# A nanobody against a bacterial carrier domain, mutation by mutation

The starting design was a nanobody that sat with all three CDRs against the helices and loops of its target, a bacterial carrier domain-containing protein.

Starting nanobody: DVQLVESGGGLVQAGGSLRLSCAASGFTFSSHAMYWGRQAPGKGREWVSGINPSGFFKAYASSVKGRFTISRDNAKNTLYLQMNNLKPEDTALYYCVKSNAGGVSWGSFDDDDYYWGQGTQVTVSS

Target: MEELLTKVRTAFQSAFSIDPQTVTIDTVPSDVPAWDSMGHVTLASSLEQAFGLTFDVDDLMAMEDVKSICRVVQSKLGQVQRA

Predicted complex (target, then binder):
């Protein structure tokens, strides 16, 4: 979880140019002004690069907050590693 | 019982506009991702647009991007699709679609995770 959150924070920094330490497991879109619909796509791209993953539309729909992002990433990593 | 009732379809000239509505009941609307799908005559069902539970993220198929706008009003349990600059190829039965997974779908889009309404017909004449 801490290693995963560190990479998520890096993705937020890359996407929104914010201090990654402000991102916590409880962070929601209203806490991050740049995290709007266009920003969500940018963030998803940064997450793909940070984790070596590819997200589909269903994944983006599930990413409601940082907690949900962590769940989606964990699920996708489990799928890739089992292959 | 989950109920999705689409309305707002009709016959419109190419270049015209329509606004579709979907009245939802029987579930906690604000907790679910919602989608618009369509099926043209003799073709399979096609994803058109999606919107996450809070409504901050919206996605569109490339064929409709820039012309269609999805929205939702969680206080009214209503999903919308604004369709502008309509083309004959947009002619289809348009469905309101609910996810069954509470707004989170862990890697499955092709099982019984979705509920589809009855549809509203959109016909675009040239």
């Amino acid at each position: 979880m801490e290693e995963l959150l560190t990479k998520v924070r890096t993705a937020f920094q890359s996407a929104f140019s914010i201090d990654p330490q402000t991102v916590t497991i409880d962070t929601v879109p209203s806490d991050v002004p740049a995290w709007d619909s266009m920003g969500h796509v940018t963030l998803a791209s940064s997450l793909e690069q940070a984790f070596g993953l590819t997200f589909d539309v269903d994944d983006l729909m599930a990413m409601e907050d940082v907690k949900s992002i962590c769940r989606v990433v964990q699920s996708k990593l489990g799928q890739v590693q089992r292959a | 019982d989950v109920q999705l009732v689409e309305s707002g379809g009709g016959l419109v000239q190419a270049g015209g506009s329509l606004r579709l509505s979907c009245a939802a009941s029987g579930f906690t609307f604000s907790s679910h991702a919602m989608y618009w799908g369509r099926q043209a005559p003799g073709k399979g069902r096609e994803w058109v647009s999606g919107i996450n539970p809070s409504g901050f993220f919206k996605a569109y198929a490339s064929s409709v991007k820039g012309r269609f706008t999805i929205s939702r009003d969680n206080a009214k349990n209503t999903l919308y699709l604004q369709m502008n600059n309509l083309k004959p190829e947009d002619t289809a039965l348009y469905y309101c679609v609910k996810s069954n997974a509470g707004g989170v779908s862990w890697g499955s889009f092709d099982d019984d995770d979705y509920y589809w309404g009855q549809g509203t017909q959109v016909t675009v004449s040239s």

In CDR2, Phe56 and Phe57 lay around target His40, while Asn52 and Ser54 hydrogen-bonded to target Glu64. Ala33 and Tyr35 of CDR1 rested on target Met61, and Tyr35 joined Tyr114 of CDR3 in bonding to target Asp58.

Nothing here was measured; both the structures and the outcomes were computed predictions. Numbering runs sequentially along each chain. Every mutation was in the nanobody, and each candidate was compared with its parent, the best design so far.

## Lys58Thr and Asp110Ser

Lys58 made a backbone hydrogen bond to target Ser37, while Asp110 in CDR3 had no lasting contact. With both replaced, predicted binding was about the same, and the parent stayed. Thr58 only grazed Ser37, and Ser110 remained unengaged.

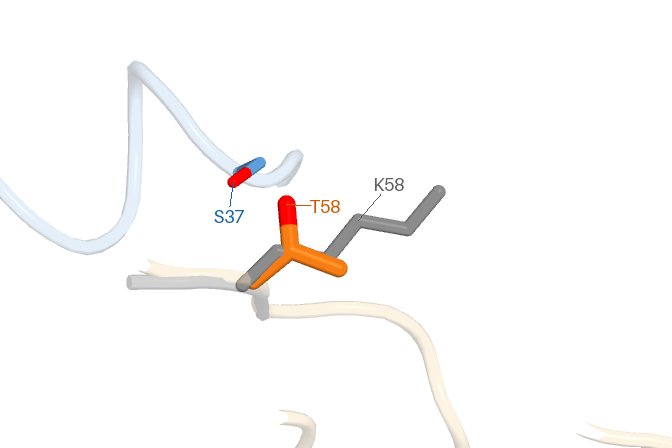
Lys58Thr beside target Ser37, with the old side chain gray, the new one orange and the target's residues blue. Throughout, dashed lines are the polar contacts of just the one model drawn; the text goes by what most predictions agree on, which may be fewer bonds.

## Lys58Thr and Asp113Asn

The same mutation near target Ser37 was now paired with one at Asp113, which had no steady partner. This candidate came out ahead in the prediction and became the parent. Thr58 again brushed Ser37 and Asn113 gained nothing, so the contacts left the improvement unexplained.

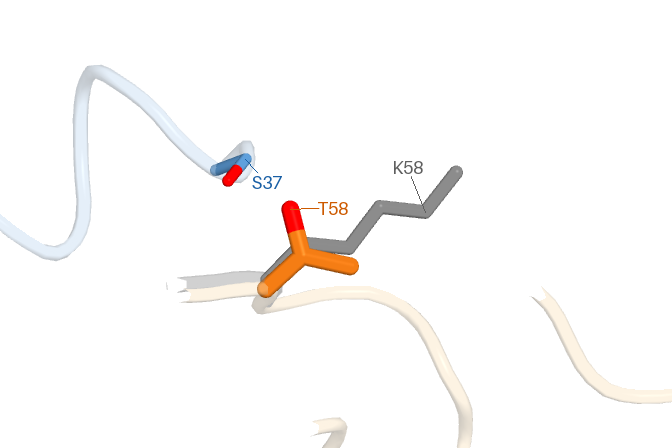
Lys58Thr in this pairing, with target Ser37.

## Phe56Asp and Phe57Trp

Phe56 lay against target Pro29 and His40, and Phe57 against target Ser37, His40, Val41, Leu60 and Met61. When both changed, the modelled interface deteriorated sharply. No reliable pose emerged. A charge on a largely nonpolar patch, an oversized ring, or both could have been responsible.

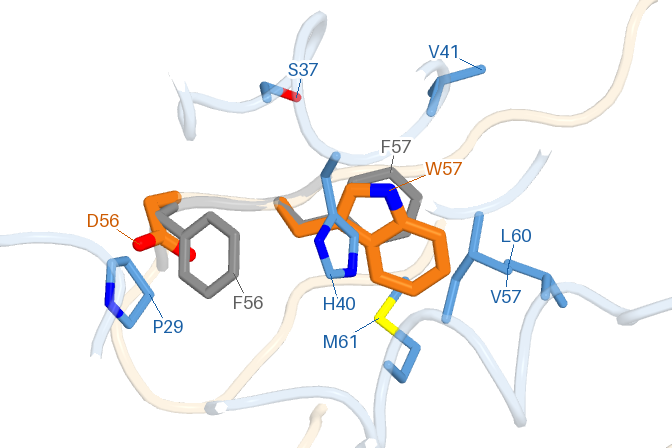
Phe56Asp and Phe57Trp laid onto the parent's pose, near target Pro29, His40 and Met61.

## Pro53Ala

Pro53 in CDR2 leaned on target Glu64. With alanine there, predicted affinity increased, and the mutation was kept. Ala53 made a backbone hydrogen bond to Glu64, probably because alanine has the backbone NH that proline lacks and could offer it to the carboxylate.

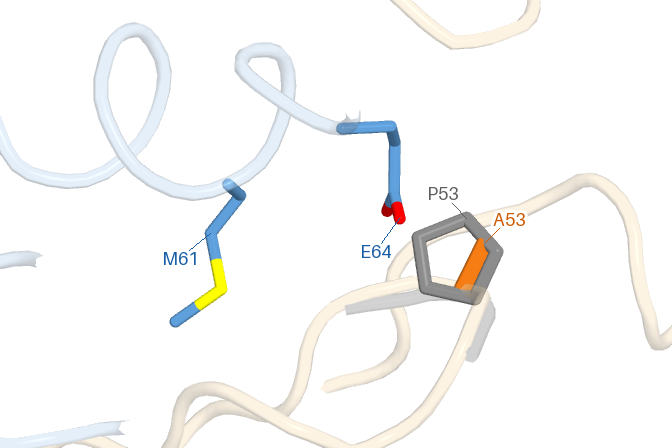
Pro53Ala with target Met61 and Glu64.

## Asn52Phe and Val104Asp

Asn52 touched target Met61 and bonded to Glu64, while Val104 in CDR3 rested on target Arg71. The double mutant underperformed badly in silico and could not be placed with confidence. Phenylalanine cannot supply asparagine's side-chain hydrogen bond and may have crowded the site, though Asp104 could also have contributed.

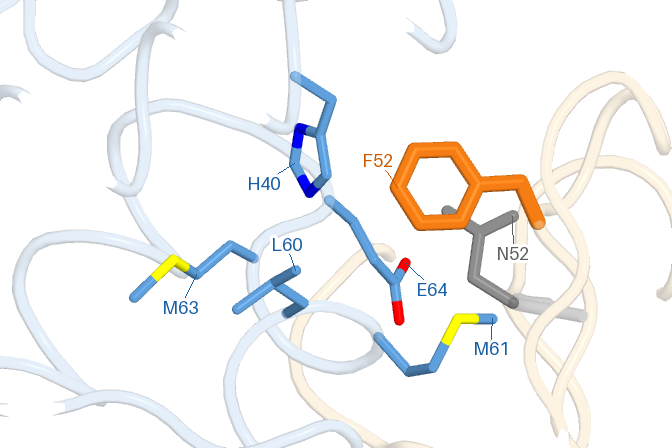
Asn52Phe among target His40, Met61 and Glu64.

## Phe57Val

Here Phe57, which covered target His40, Leu60 and Met61, was changed alone. Predicted binding was far weaker, with no dependable pose. Being hydrophobic was apparently not enough: the short, branched valine probably could not reach the surface that the ring had filled.

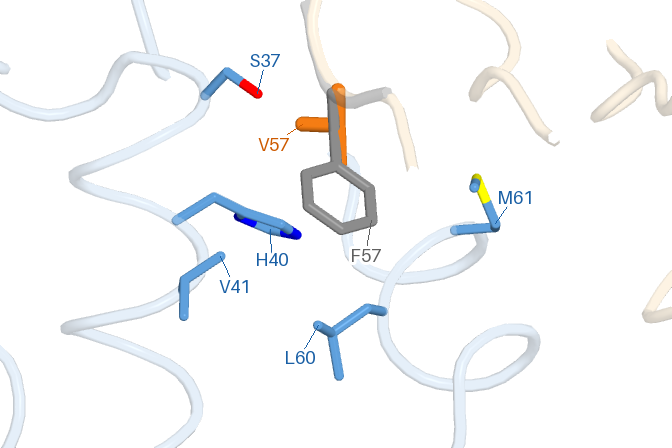
Phe57Val superimposed on the parent's pose, with target His40, Leu60 and Met61.

## Phe56Met and Tyr114Arg

Phe56 contacted target Pro29, Trp35, His40 and Glu64, and Tyr114 bonded to target Asp58. This candidate fell far behind in the prediction. Arg114 formed a salt bridge with Asp58, but Met56 retained only Pro29. Binder Phe57 also left target Leu60 and Met61 for Pro29, Trp35 and Asp36, a rearrangement that may have cost more than the salt bridge returned.

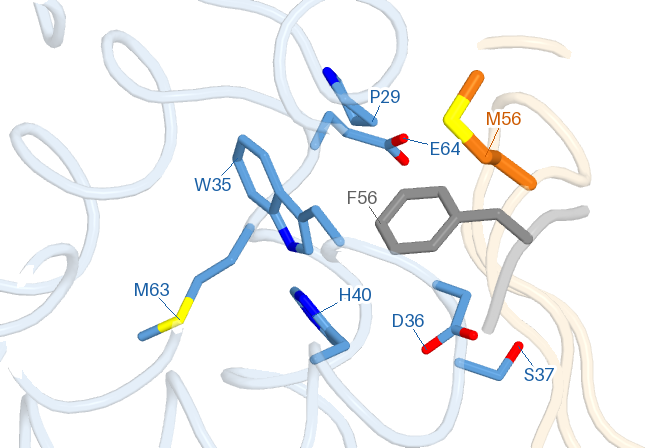
Phe56Met near target Pro29, Trp35, His40 and Glu64.

## Ser105Gly

Ser105 in CDR3 sat against target Asp58. Removing its side chain left predicted affinity essentially unchanged, and the parent was retained. Gly105 only skimmed target Asp58 and Asp59, suggesting that the serine's contact had contributed little.

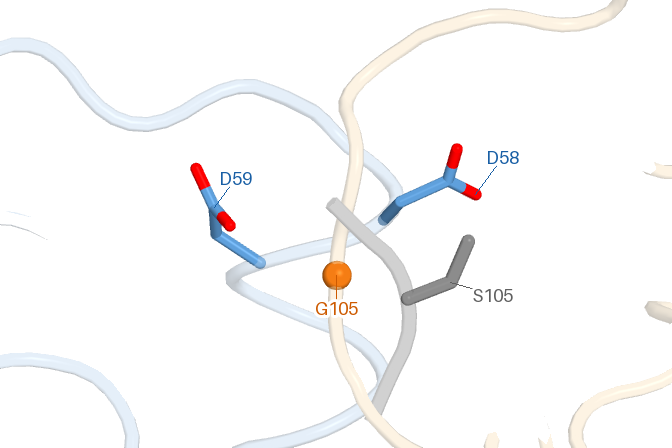
Ser105Gly with target Asp58 and Asp59.

## Gly107Arg

Nearby Gly107 made only glancing contact with target Asp58. The arginine candidate drew about level in silico and was not adopted. Arg107 found no steady partner, so a positive charge merely near an acidic surface seemed to offer little.

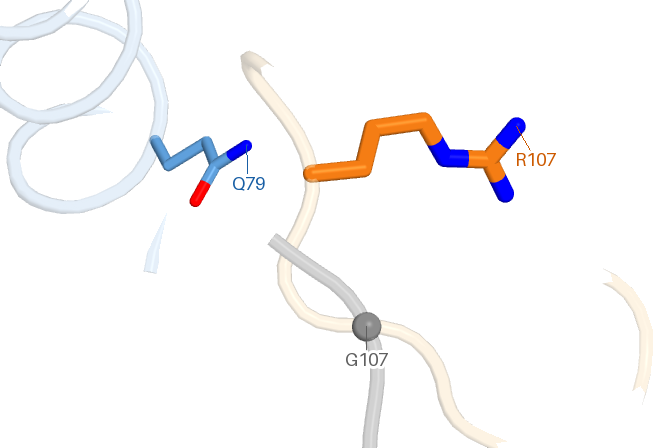
Gly107Arg and target Gln79, with the parent laid onto the new pose.

## Ser99Leu and Trp106Arg

In CDR3, Ser99 had no stable contact, and Trp106 brushed target Asp59, Ser75, Lys76 and Gln79. The modelled interface improved, and both mutations were carried forward. Leu99 had no steady partner at this stage and Arg106 just reached target Asp56 and Gln79, but binder Phe57 gained target Val41. Arginine may have suited this polar edge better, although neither mutation could be credited alone.

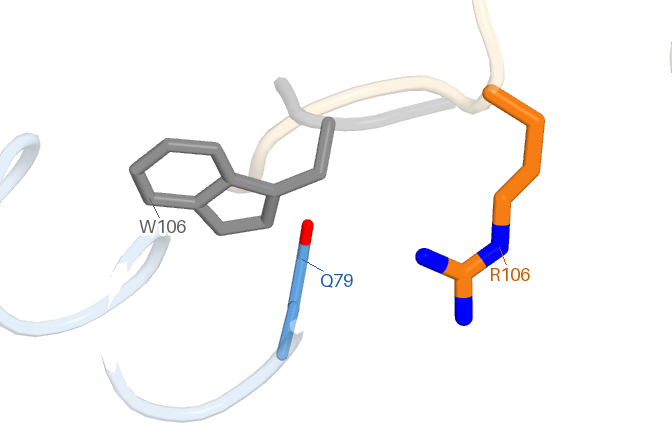
Trp106Arg and target Gln79, with the parent superimposed on the new pose.

## Ser54His

Ser54 hydrogen-bonded to target Glu64. With histidine in its place, predicted affinity decreased steeply. Yet His54 pressed against Glu64 and bonded to it through both backbone and side chain. Binder Phe56 gained a backbone bond to target Ser37, while binder Phe57 lost target Val41. These contacts did not readily explain so large a loss; perhaps the bulkier residue shifted CDR2.

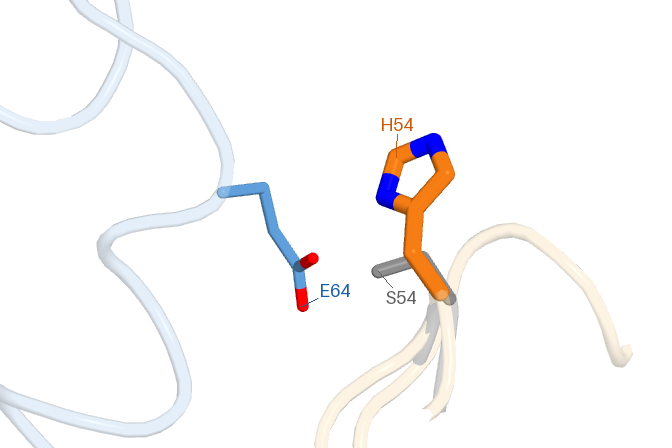
Ser54His beside target Glu64.

## Asn52Asp and Arg106Pro

Asn52 engaged target Met61 and Glu64, whereas Arg106 hardly met target Asp56 and Gln79. The pair came out far behind in the prediction, without a trustworthy pose. Asp52 would plausibly have repelled Glu64, and proline may also have distorted CDR3.

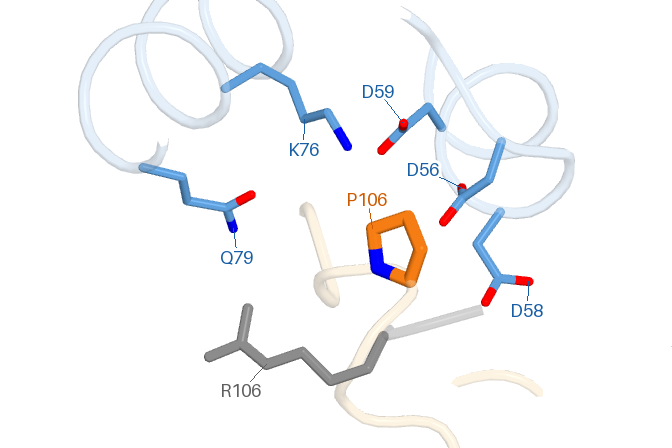
Arg106Pro laid onto the parent's pose, near target Asp56, Asp58 and Gln79.

## Phe57Asn

In this parent, Phe57 spanned target Ser37, His40, Val41, Leu60 and Met61. Asparagine made predicted binding much weaker. No convincing placement was found, as might be expected when a small polar amide replaces a ring on a mostly hydrophobic surface.

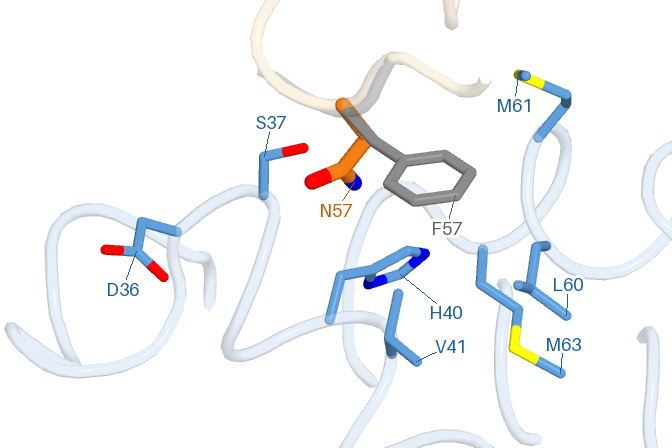
Phe57Asn overlaid on the parent's pose, among target His40, Val41, Leu60 and Met61.

## Phe57Thr and Arg106Ile

Phe57, on that same patch, was next changed together with Arg106, at the fringe of target Asp56 and Gln79. The candidate underperformed severely in silico, and its pose was uncertain. Losing the ring was the likely cause, given the single mutations at that position, though Ile106 was not tested separately.

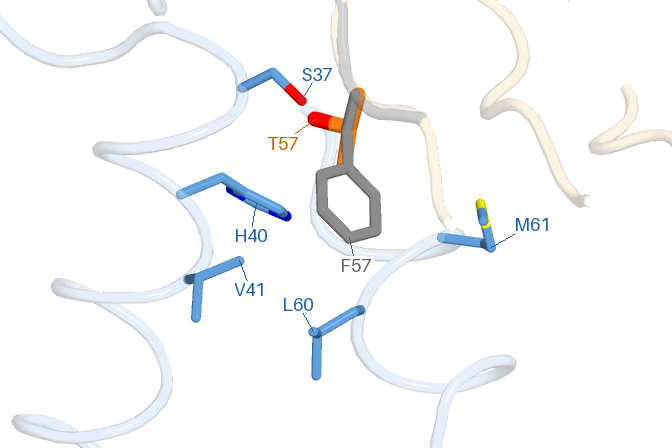
Phe57Thr placed on the parent's pose, with target His40, Val41, Leu60 and Met61.

## Phe56Trp

Phe56 rested on target Pro29, Trp35 and His40. The tryptophan candidate outperformed the parent in silico and replaced it. Trp56 kept those contacts, extended to target Asp36 and Glu64, and hydrogen-bonded to Glu64; binder Ser105 also gained a bond to target Asp56. The indole probably helped by combining a broader aromatic face with an NH donor.

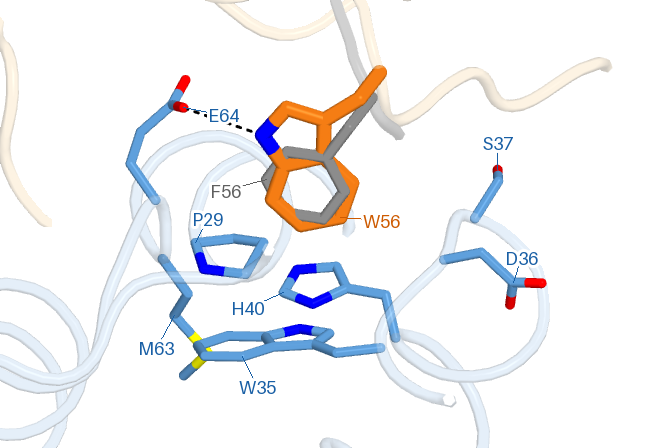
Phe56Trp with target Pro29, Trp35, Asp36, His40 and Glu64.

## Ser54Thr

Ser54 now held target Glu64 through both backbone and side chain. Predicted binding was weaker with threonine. Thr54 kept the side-chain bond but lost the backbone one, suggesting that even an extra methyl group disturbed the loop's fit.

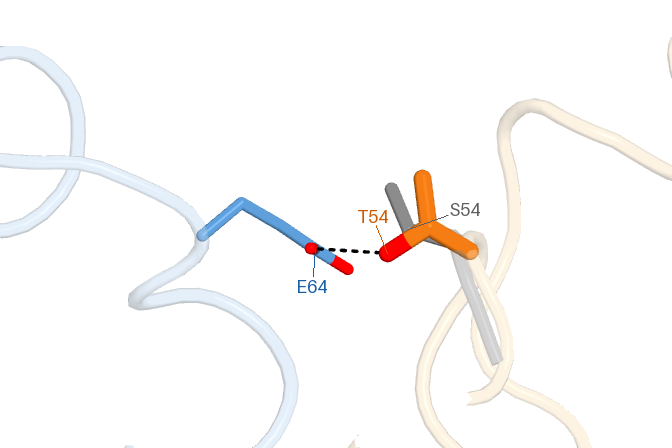
Ser54Thr next to target Glu64.

## Tyr35Met

Tyr35 bonded to target Asp58 and lay against both it and Met61. On changing it to methionine, the modelled interface deteriorated greatly. Met35 kept only Met61. In addition, binder Ser54 and Trp56 lost bonds to target Glu64, and binder Phe57 lost target Val41. The tyrosine may therefore have helped to position CDR2 as well as holding Asp58.

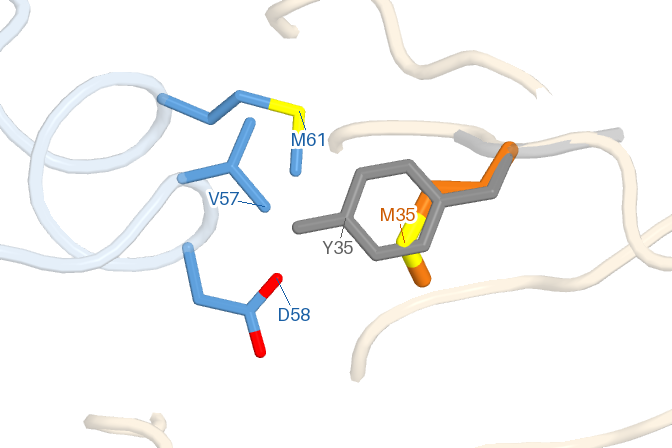
Tyr35Met with target Val57, Asp58 and Met61.

## Gly102Glu

Gly102 in CDR3 made a backbone hydrogen bond to target Arg71. Predicted affinity hardly moved with glutamate, so the parent stood. Glu102 only grazed target Ala62 and Arg71, forming no salt bridge, and the lost backbone bond appeared dispensable.

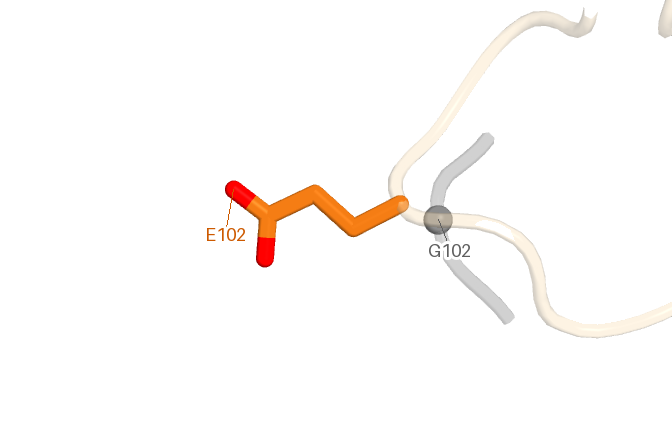
Gly102Glu, with no target residue close enough to be drawn.

## Gly50Ser and Thr58Ser

Gly50 lightly touched target Met61, and Thr58 by now made a backbone bond to target Ser37. With serine at both positions, predicted binding was far weaker. Ser50 pressed on Met61 and Ser58 merely brushed Ser37, while binder Asn52 lost its bond to target Glu64 and binder Trp56 its packing there. A new side chain at position 50 may have nudged CDR2 aside, but the two effects were not separated.

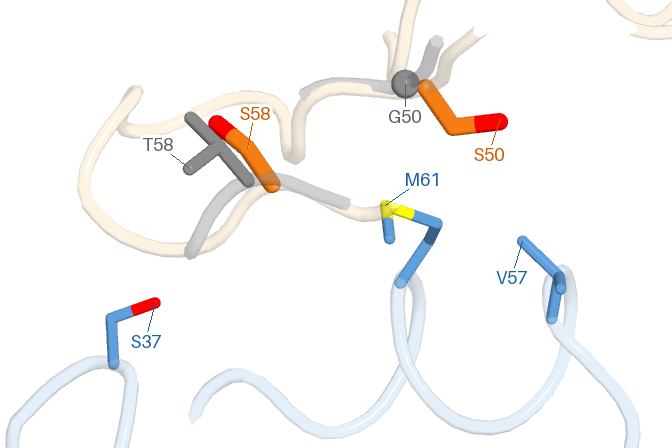
Gly50Ser and Thr58Ser with target Ser37, Val57 and Met61.

## Pro53Ala, Phe56Trp, Lys58Thr, Ser99Leu, Trp106Arg and Asp113Asn together

The best design overall was the Phe56Trp candidate, which carried these six mutations. It came out far ahead of the starting nanobody in the prediction, with a confidently modelled interface in which binder Leu99 also met target Asp58 and framework Trp47 lay on target Val57.

Its sequence: DVQLVESGGGLVQAGGSLRLSCAASGFTFSSHAMYWGRQAPGKGREWVSGINASGWFTAYASSVKGRFTISRDNAKNTLYLQMNNLKPEDTALYYCVKLNAGGVSRGSFDDDNYYWGQGTQVTVSS

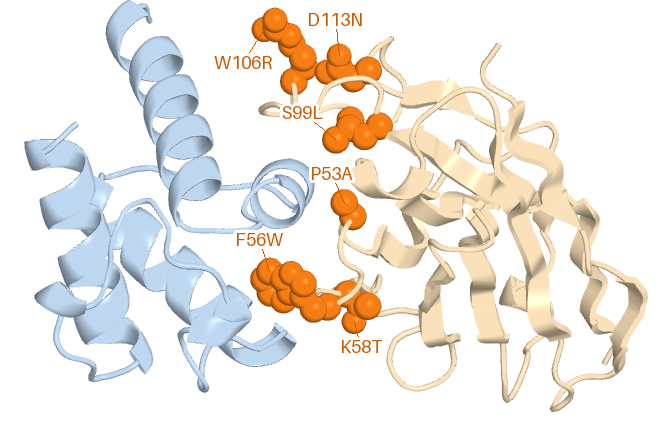
The whole final complex, with the target pale blue, the binder pale orange and side chains that differ from the start as orange spheres.

## What this target wants from a binder

The predictions favored an interface built around two aromatic residues in CDR2. Phe57 covered the target patch around His40, Val41, Leu60 and Met61, and every candidate that replaced it fell far behind. At binder position 56, tryptophan did best, lying across target Pro29, Trp35 and His40 while bonding to Glu64.

Around target Glu64, they favored small, neutral hydrogen-bond donors from the binder: Asn52, a free backbone NH at position 53, and Ser54. Target Asp58 was well served by binder Tyr35 and Tyr114, with the clearer evidence for Tyr35, which was changed alone. Binder positions 102, 105 and 107 each tolerated the mutation tried.

The predictions argued against shrinking binder Phe57, enlarging Ser54 or giving up Tyr35. Less certainly, since these came in pairs, they also disfavored bulk or negative charge at position 52, a nonaromatic residue at 56 and a side chain at 50. A new salt bridge or hydrogen bond did not ensure stronger predicted binding, and the favored designs kept both aromatic rings seated and the donors around target Glu64 in place.